# Side-chain changes in a minibinder against an ABM domain-containing protein

The target is an ABM domain-containing protein.

Target sequence: MFIPEDAKSDHEVTLCLNGGAVLGPFLATWSKDAPTDVRELFREYDRFLQGEQQQRFKFHLHDTSSNSVHTVIVDFRNVAAICDHVRLHDHHAASS

Starting binder sequence: PRVVIAYVNARSLEEAEATLRRLLEPGVRLRLLRPVYPDGPGFVFEFDARRDARGRLRALRRR

The predicted pose of the binder on its target:
């Protein structure tokens, strides 16, 4: 899935742990003016799957609908899957 | 659309599908988008999900 660098996006993030536990959904909105760590979470997990050692363990996911921040502290070795339900904001079009 | 992108830590496609099948409602269609890299662990899928009244994705199995 392609996400333009400057596009706002709404995310519902679910973490599925090795033992079967499901965490989330964590709601997060990303925008250039108020970036949360949601894009970093997926980039870091992708790099971890490629064999890189995990370098970042804490991610702040800002939920603008409730004006709250979810602080996710996660060791990717315990994570079986991460699911991203993303919706792009069309910040350049009045339609869509 | 309610498309979900799943990054799965598994050493084979079969294992990755099994991991997701533990978590998804029966009959949810999975589509492999790509492996993370050739011969390595990690697979990226998409699947269709719906939100229930509590905001949870309905493609995942109920507790």
């Amino acid at each position: 899935m392609f996400i333009p660098e400057d596009a706002k996006s709404d995310h519902e993030v679910t973490l599925c742990l090795n033992g079967g536990a499901v965490l989330g959904p964590f709601l997060a909105t990303w925008s250039k003016d108020a970036p949360t760590d949601v894009r970093e979470l997926f980039r870091e997990y992708d790099r971890f799957l490629q064999g890189e050692q995990q370098q970042r363990f804490k991610f702040h996911l800002h939920d603008t609908s409730s004006n709250s921040v979810h602080t996710v502290i996660v060791d990717f070795r315990n994570v079986a899957a991460i699911c991203d339900h993303v919706r792009l904001h069309d910040h350049h079009a009045a339609s869509s | 659309p309610r498309v979900v992108i799943a990054y799965v830590n598994a050493r084979s496609l079969e294992e990755a599908e099994a991991t997701l099948r533990r978590l998804l409602e029966p009959g949810v269609r999975l589509r492999l988008l790509r492996p993370v890299y050739p011969d390595g662990p990690g697979f990226v899928f998409e699947f269709d999900a719906r939100r229930d009244a509590r905001g949870r994705l309905r493609a995942l199995r109920r507790r």

All structures and effects described here come from computational prediction, and none has been measured in a laboratory.

## Variant 1: Ile5His

The starting binder is the first template, meaning the best design so far, against which a variant is judged. Its Ile5, in the first strand, rests against target Met1 and shares a backbone hydrogen bond with target Asp84.

Histidine is predicted to be neutral, so Ile5 stays. Both contacts persist, probably because backbone pairing depends little on this side chain.

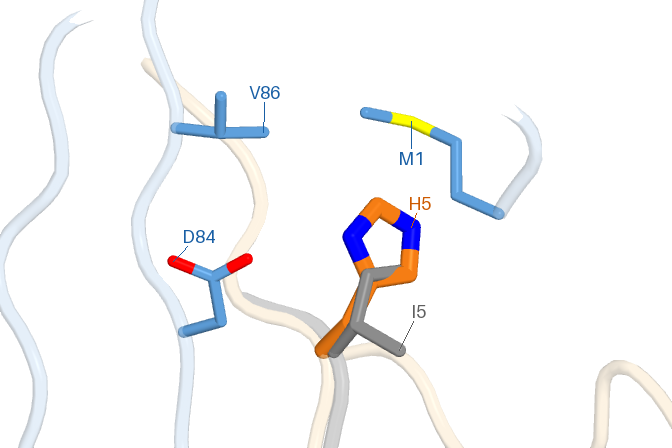
Ile5His, with the old side chain in gray, the new one in orange, and target Met1, Asp84 and Val86 in blue. Each close-up shows one of several predicted models, with close polar atoms joined by dashes; the discussion ignores those that don't recur across predictions.

## Variant 2: Leu60Phe

Leu60, in a loop near the binder's C-terminus, only grazes target Thr14.

The change is predicted to be highly beneficial, and Phe60 enters the template. The ring lies against target Thr14 and Cys83, while binder Leu23 gains contact with target Val22 and binder Leu57 with target Glu12. The larger side chain likely fills space over the target's strands that leucine leaves open.

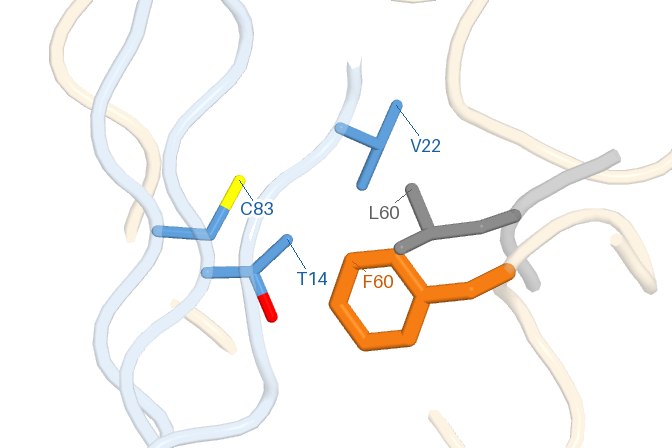
Leu60Phe beside target Thr14, Val22 and Cys83.

## Variant 3: Leu23Ile

In the binder's helix, Leu23 touches target Cys16 and Val22.

Isoleucine is predicted to be harmless but brings no gain, and the template keeps leucine. The two isomers reach the same target residues, which may explain their similar showing.

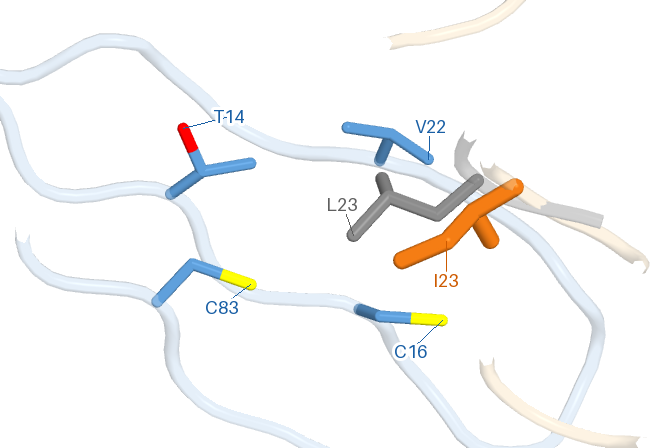
Leu23Ile with target Thr14, Cys16, Val22 and Cys83.

## Variant 4: Leu23Ile/Tyr37Ala

The same helix change, facing target Cys16 and Val22, now comes with the shortening of binder Tyr37, a loop residue that leans on target Gln50.

Together they are predicted to be helpful, and both are carried forward. Ile23 keeps leucine's partners, and Ala37 has no lasting contact with the target. Since Leu23Ile alone is neutral, the gain seems to need Tyr37Ala, by itself or in combination, though the contacts do not show why.

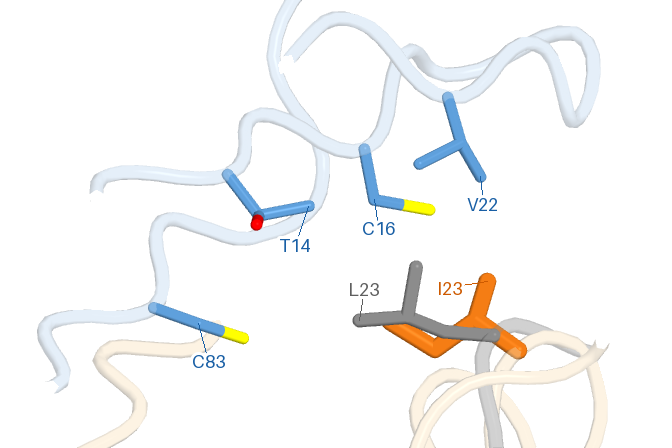
The Leu23Ile change of this pair, near target Thr14, Cys16, Val22 and Cys83.

## Variant 5: Thr19Tyr

Thr19, also in the binder's helix, scarcely reaches target Ala80 and Ala81.

Tyrosine is predicted to be beneficial and joins the template. It sits against target Cys16 and Ala80 and hydrogen-bonds to the backbone of target Leu17. Elsewhere, binder Phe60 picks up target Val22, while binder Arg34 loses its salt bridge to target Asp46. A long ring with a polar tip appears to span a gap that threonine cannot.

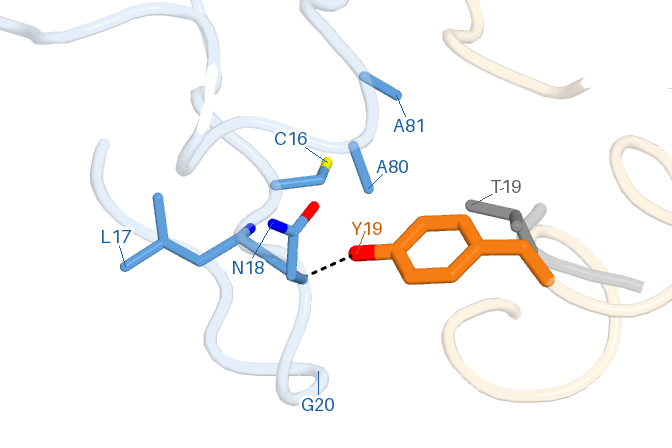
Thr19Tyr among target Cys16, Leu17, Ala80 and Ala81.

## Variant 6: Tyr19Ile

Binder Tyr19, which links target Cys16, Leu17 and Ala80, gives way to a branched aliphatic residue.

The predicted effect is harmful, so tyrosine stays. Ile19 retains only target Ala80, presumably because it is too short for Cys16 and has no hydroxyl to offer Leu17.

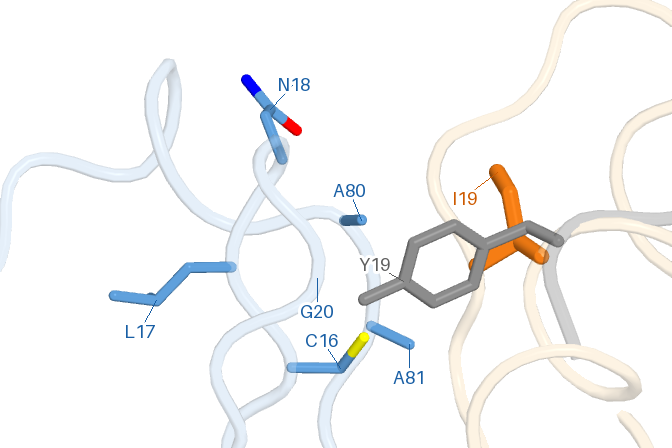
Tyr19Ile with target Cys16, Leu17 and Ala80.

## Variant 7: Pro41Leu

Pro41 lies in a binder loop and just brushes target Leu49.

This change is predicted to be neutral and is not kept. Leucine's contact is equally faint, suggesting that the position lies at the margin of the interface.

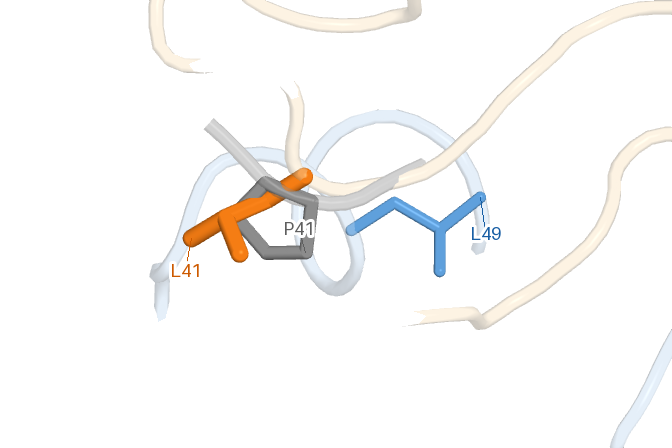
Pro41Leu near target Leu49.

## Variant 8: Phe60Leu

Binder Phe60, now covering target Thr14, Val22 and Cys83, returns to leucine.

The reversal is predicted to be strongly deleterious, and Phe60 remains. Leucine reaches only Thr14. In addition, binder Val8 loses target Ala81, and binder Tyr19 loses target Cys16 and its hydrogen bond to Leu17. The ring may therefore help seat other parts of the binder as well as cover its own patch.

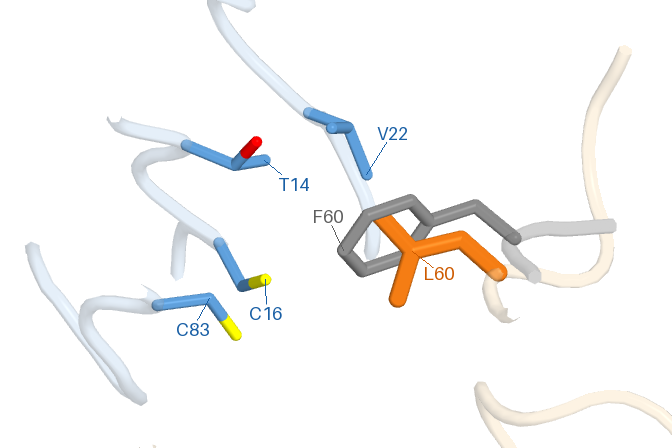
Phe60Leu against target Thr14, Cys16, Val22 and Cys83.

## Variant 9: Tyr19Leu

Leucine replaces binder Tyr19, the partner of target Cys16, Ala80 and the Leu17 backbone.

It is predicted to be deleterious, leaving the template as it is. Like isoleucine, it holds only Ala80, so hydrophobic character alone seems insufficient here, wherever the side chain branches.

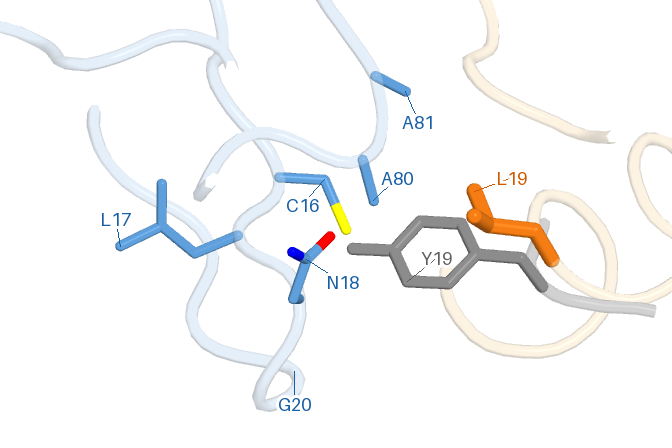
Tyr19Leu beside target Cys16, Leu17 and Ala80.

## Variant 10: Tyr19Thr/Pro41Arg

Binder Tyr19, in contact with target Cys16, Leu17 and Ala80, reverts to threonine, while binder Pro41, at the fringe of target Leu49, becomes arginine.

The pair is predicted to be harmful, and neither change is kept. Thr19 only skims target Ala80 and Ala81, and Arg41 hardly meets Leu49. The other results at position 19 make the lost tyrosine the likelier cause, but arginine's share is not isolated.

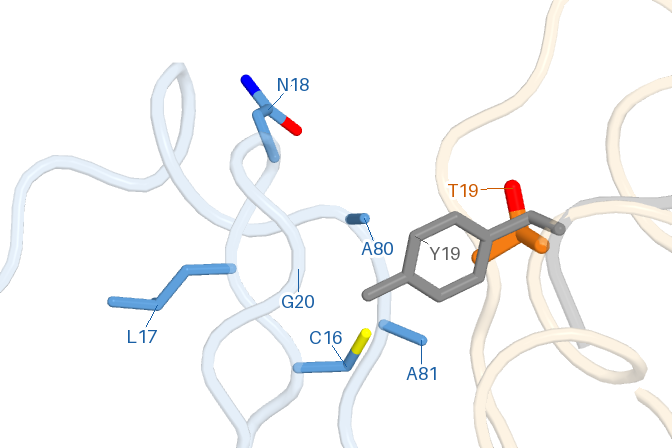
The Tyr19Thr change of this pair, with target Cys16, Leu17, Ala80 and Ala81.

## Variant 11: Asn9Val

Asn9, just past the binder's first strand, touches target Leu49 and Ala80 and pairs with the Ala80 backbone.

Valine is predicted to be harmful, so Asn9 stays. All these contacts survive and one with target Tyr45 is added, so they do not explain the result. One possibility is that the loop prefers a backbone shape more accessible to asparagine than to a beta-branched residue.

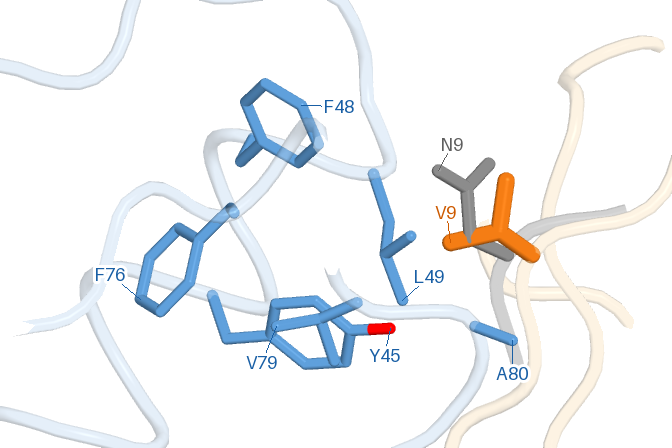
Asn9Val among target Tyr45, Leu49 and Ala80.

## Variant 12: Val8Ala

In the binder's first strand, Val8 nestles against target Ala81.

Trimming it is predicted to be very harmful, and the template keeps valine. Ala8 makes only glancing contact with target Leu49, Ala80 and Ala81. Because the target's alanine is so small, the binder probably has to supply the bulk for a close fit.

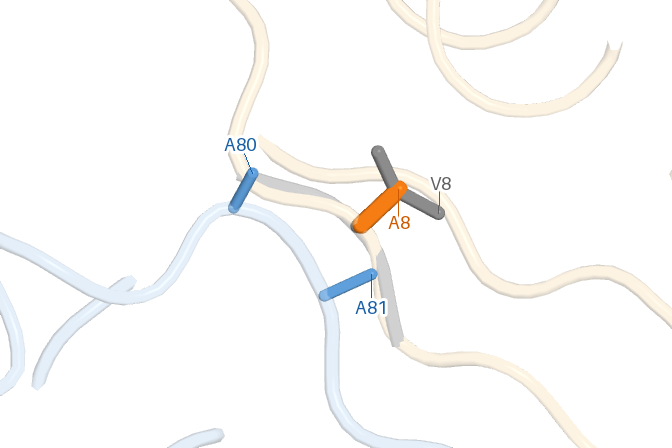
Val8Ala opposite target Ala80 and Ala81.

## Variant 13: Leu57Arg

Leu57, in the binder's fourth strand, lies against target Glu12 and His85.

Arginine is predicted to be severely deleterious and is not adopted. It forms a salt bridge with Glu12 and a hydrogen bond with His85, but leucine's packing disappears, as does a salt bridge from binder Arg51 to Glu12. The new charge may merely take over an existing pairing while giving up nonpolar contact.

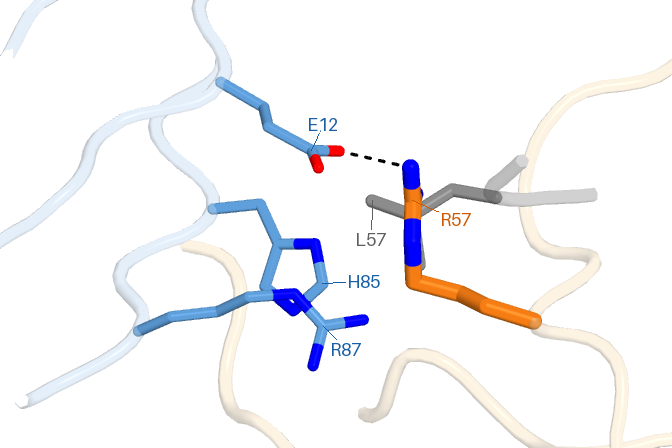
Leu57Arg with target Glu12, His85 and Arg87.

## Variant 14: Ile5Arg

A charged residue replaces binder Ile5, which touches target Met1 and pairs with the backbone of target Asp84.

The prediction is neutral, and Ile5 stays. Arginine loses Met1 but preserves the backbone bond, and binder Val3 gains a backbone hydrogen bond to target His85. As with histidine, the main chain seems to matter most at this position.

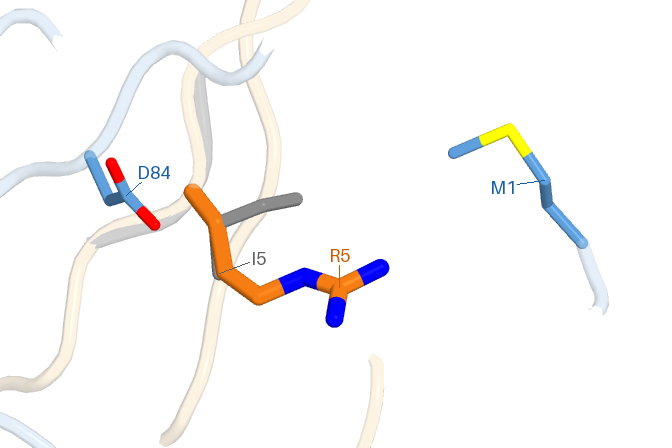
Ile5Arg near target Met1 and Asp84.

## Variant 15: Phe60Trp

The ring of binder Phe60, over target Thr14, Val22 and Cys83, is enlarged.

Tryptophan is predicted to be harmless but no better, so the template is unchanged. It covers the same residues, while binder Ile23 loses touch with Val22. The site apparently accepts either aromatic residue, with no reward for extra size.

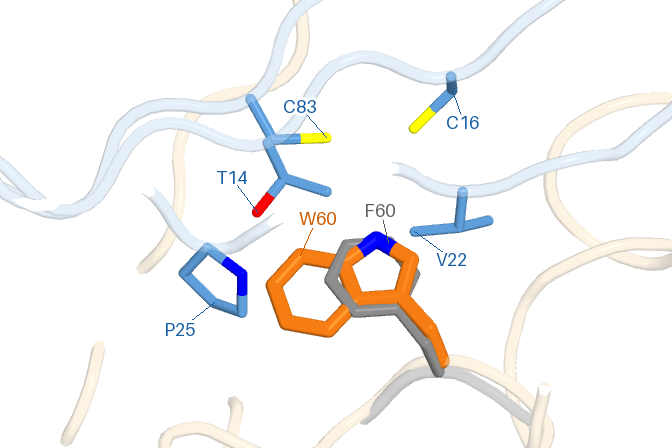
Phe60Trp beside target Thr14, Val22, Pro25 and Cys83.

## Variant 16: Leu57Glu

An acidic side chain takes the place of binder Leu57, next to target Glu12 and His85.

This is predicted to be deleterious, and leucine remains. Glu57 loses the packing and puts a negative charge near that of Glu12. Repulsion likely contributes, but since arginine also fares poorly, lost nonpolar contact is the more general explanation.

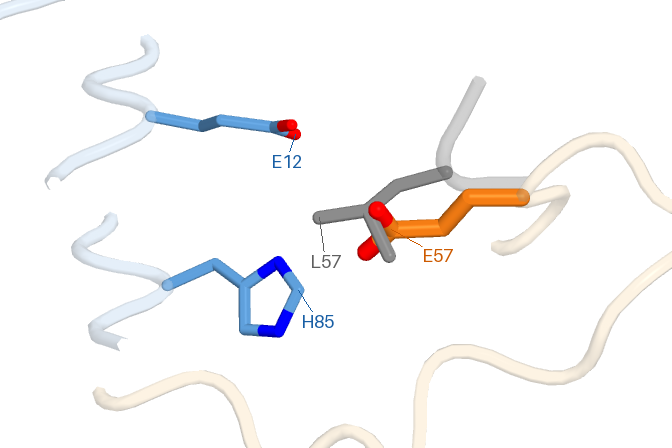
Leu57Glu facing target Glu12 and His85.

## Variant 17: Tyr19Lys/Arg51His

Binder Tyr19 contacts target Cys16, Leu17 and Ala80. Arg51, in the binder's third strand, forms a salt bridge with target Glu12 and sits near the like charge of target Arg87.

Changing both is predicted to be harmful, and the template stands. Lys19 keeps only Ala80, and His51 makes no persistent contact. Either loss could contribute, although the result matches the other replacements of tyrosine.

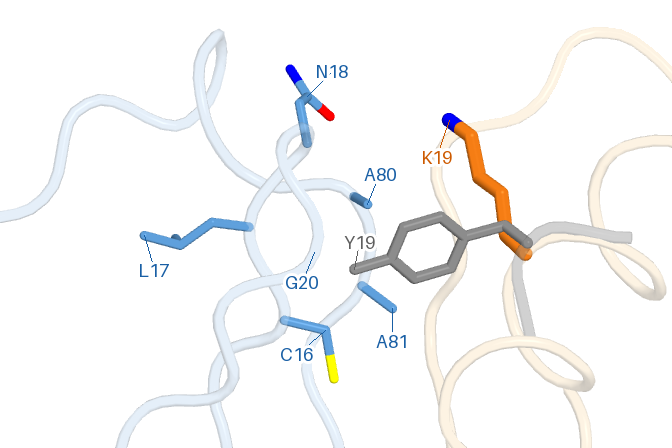
The Tyr19Lys change of this pair, near target Cys16, Leu17 and Ala80.

## Variant 18: Ile23Leu

Binder Ile23, which in this template touches target Cys16, Gly20 and Val22, goes back to leucine.

The return is predicted to be deleterious, so Ile23 is retained. Leucine keeps Cys16 and Val22 but misses Gly20. The isomers are interchangeable in variant 3, so isoleucine's advantage plausibly depends on its context, which now includes Ala37 and, one helical turn away, Tyr19.

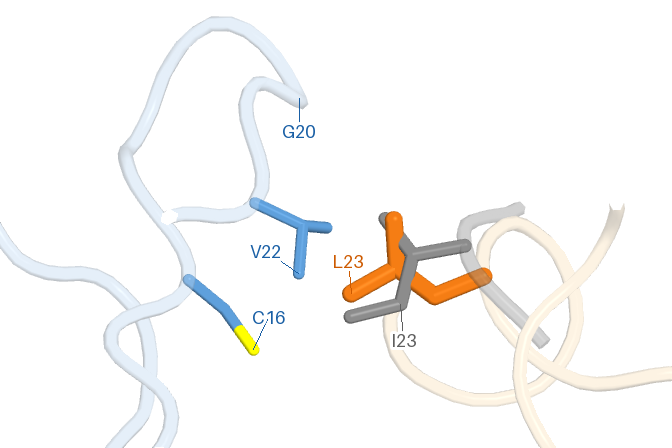
Ile23Leu with target Cys16, Gly20 and Val22.

## The final template: Thr19Tyr/Leu23Ile/Tyr37Ala/Leu60Phe

The best design overall is variant 5. It is predicted to be far better than the start, and its interface is modelled with confidence.

Final binder sequence: PRVVIAYVNARSLEEAEAYLRRILEPGVRLRLLRPVAPDGPGFVFEFDARRDARGRLRAFRRR

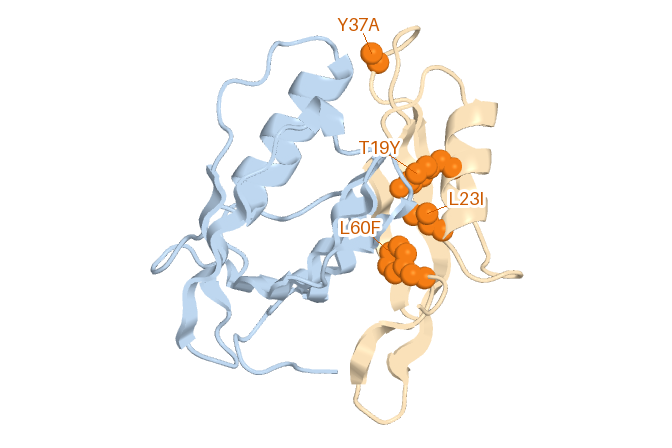
The final complex, with the target in pale blue, the binder in pale orange, and side chains that differ from the start as orange spheres.

## What this target wants from a binder

The predictions favor a binder whose positions 5, 7 and 9 pair with the backbone of target Asp84, Ile82 and Ala80. Along this stretch they prefer valine to alanine at 8 and asparagine to valine at 9, while position 5 tolerates histidine or arginine.

Over the target's strands, they favor an aromatic residue at binder position 60 for Thr14, Val22 and Cys83, and tyrosine at 19 for Cys16, Ala80 and the Leu17 backbone. In that setting, isoleucine suits position 23, and leucine at 57 suits target Glu12 and His85. Binder position 37 needs no large side chain.

The changes to avoid, by these predictions, are a smaller residue at 8 or 60, a nonaromatic one at 19, and either charge at 57, even when that charge makes a new salt bridge.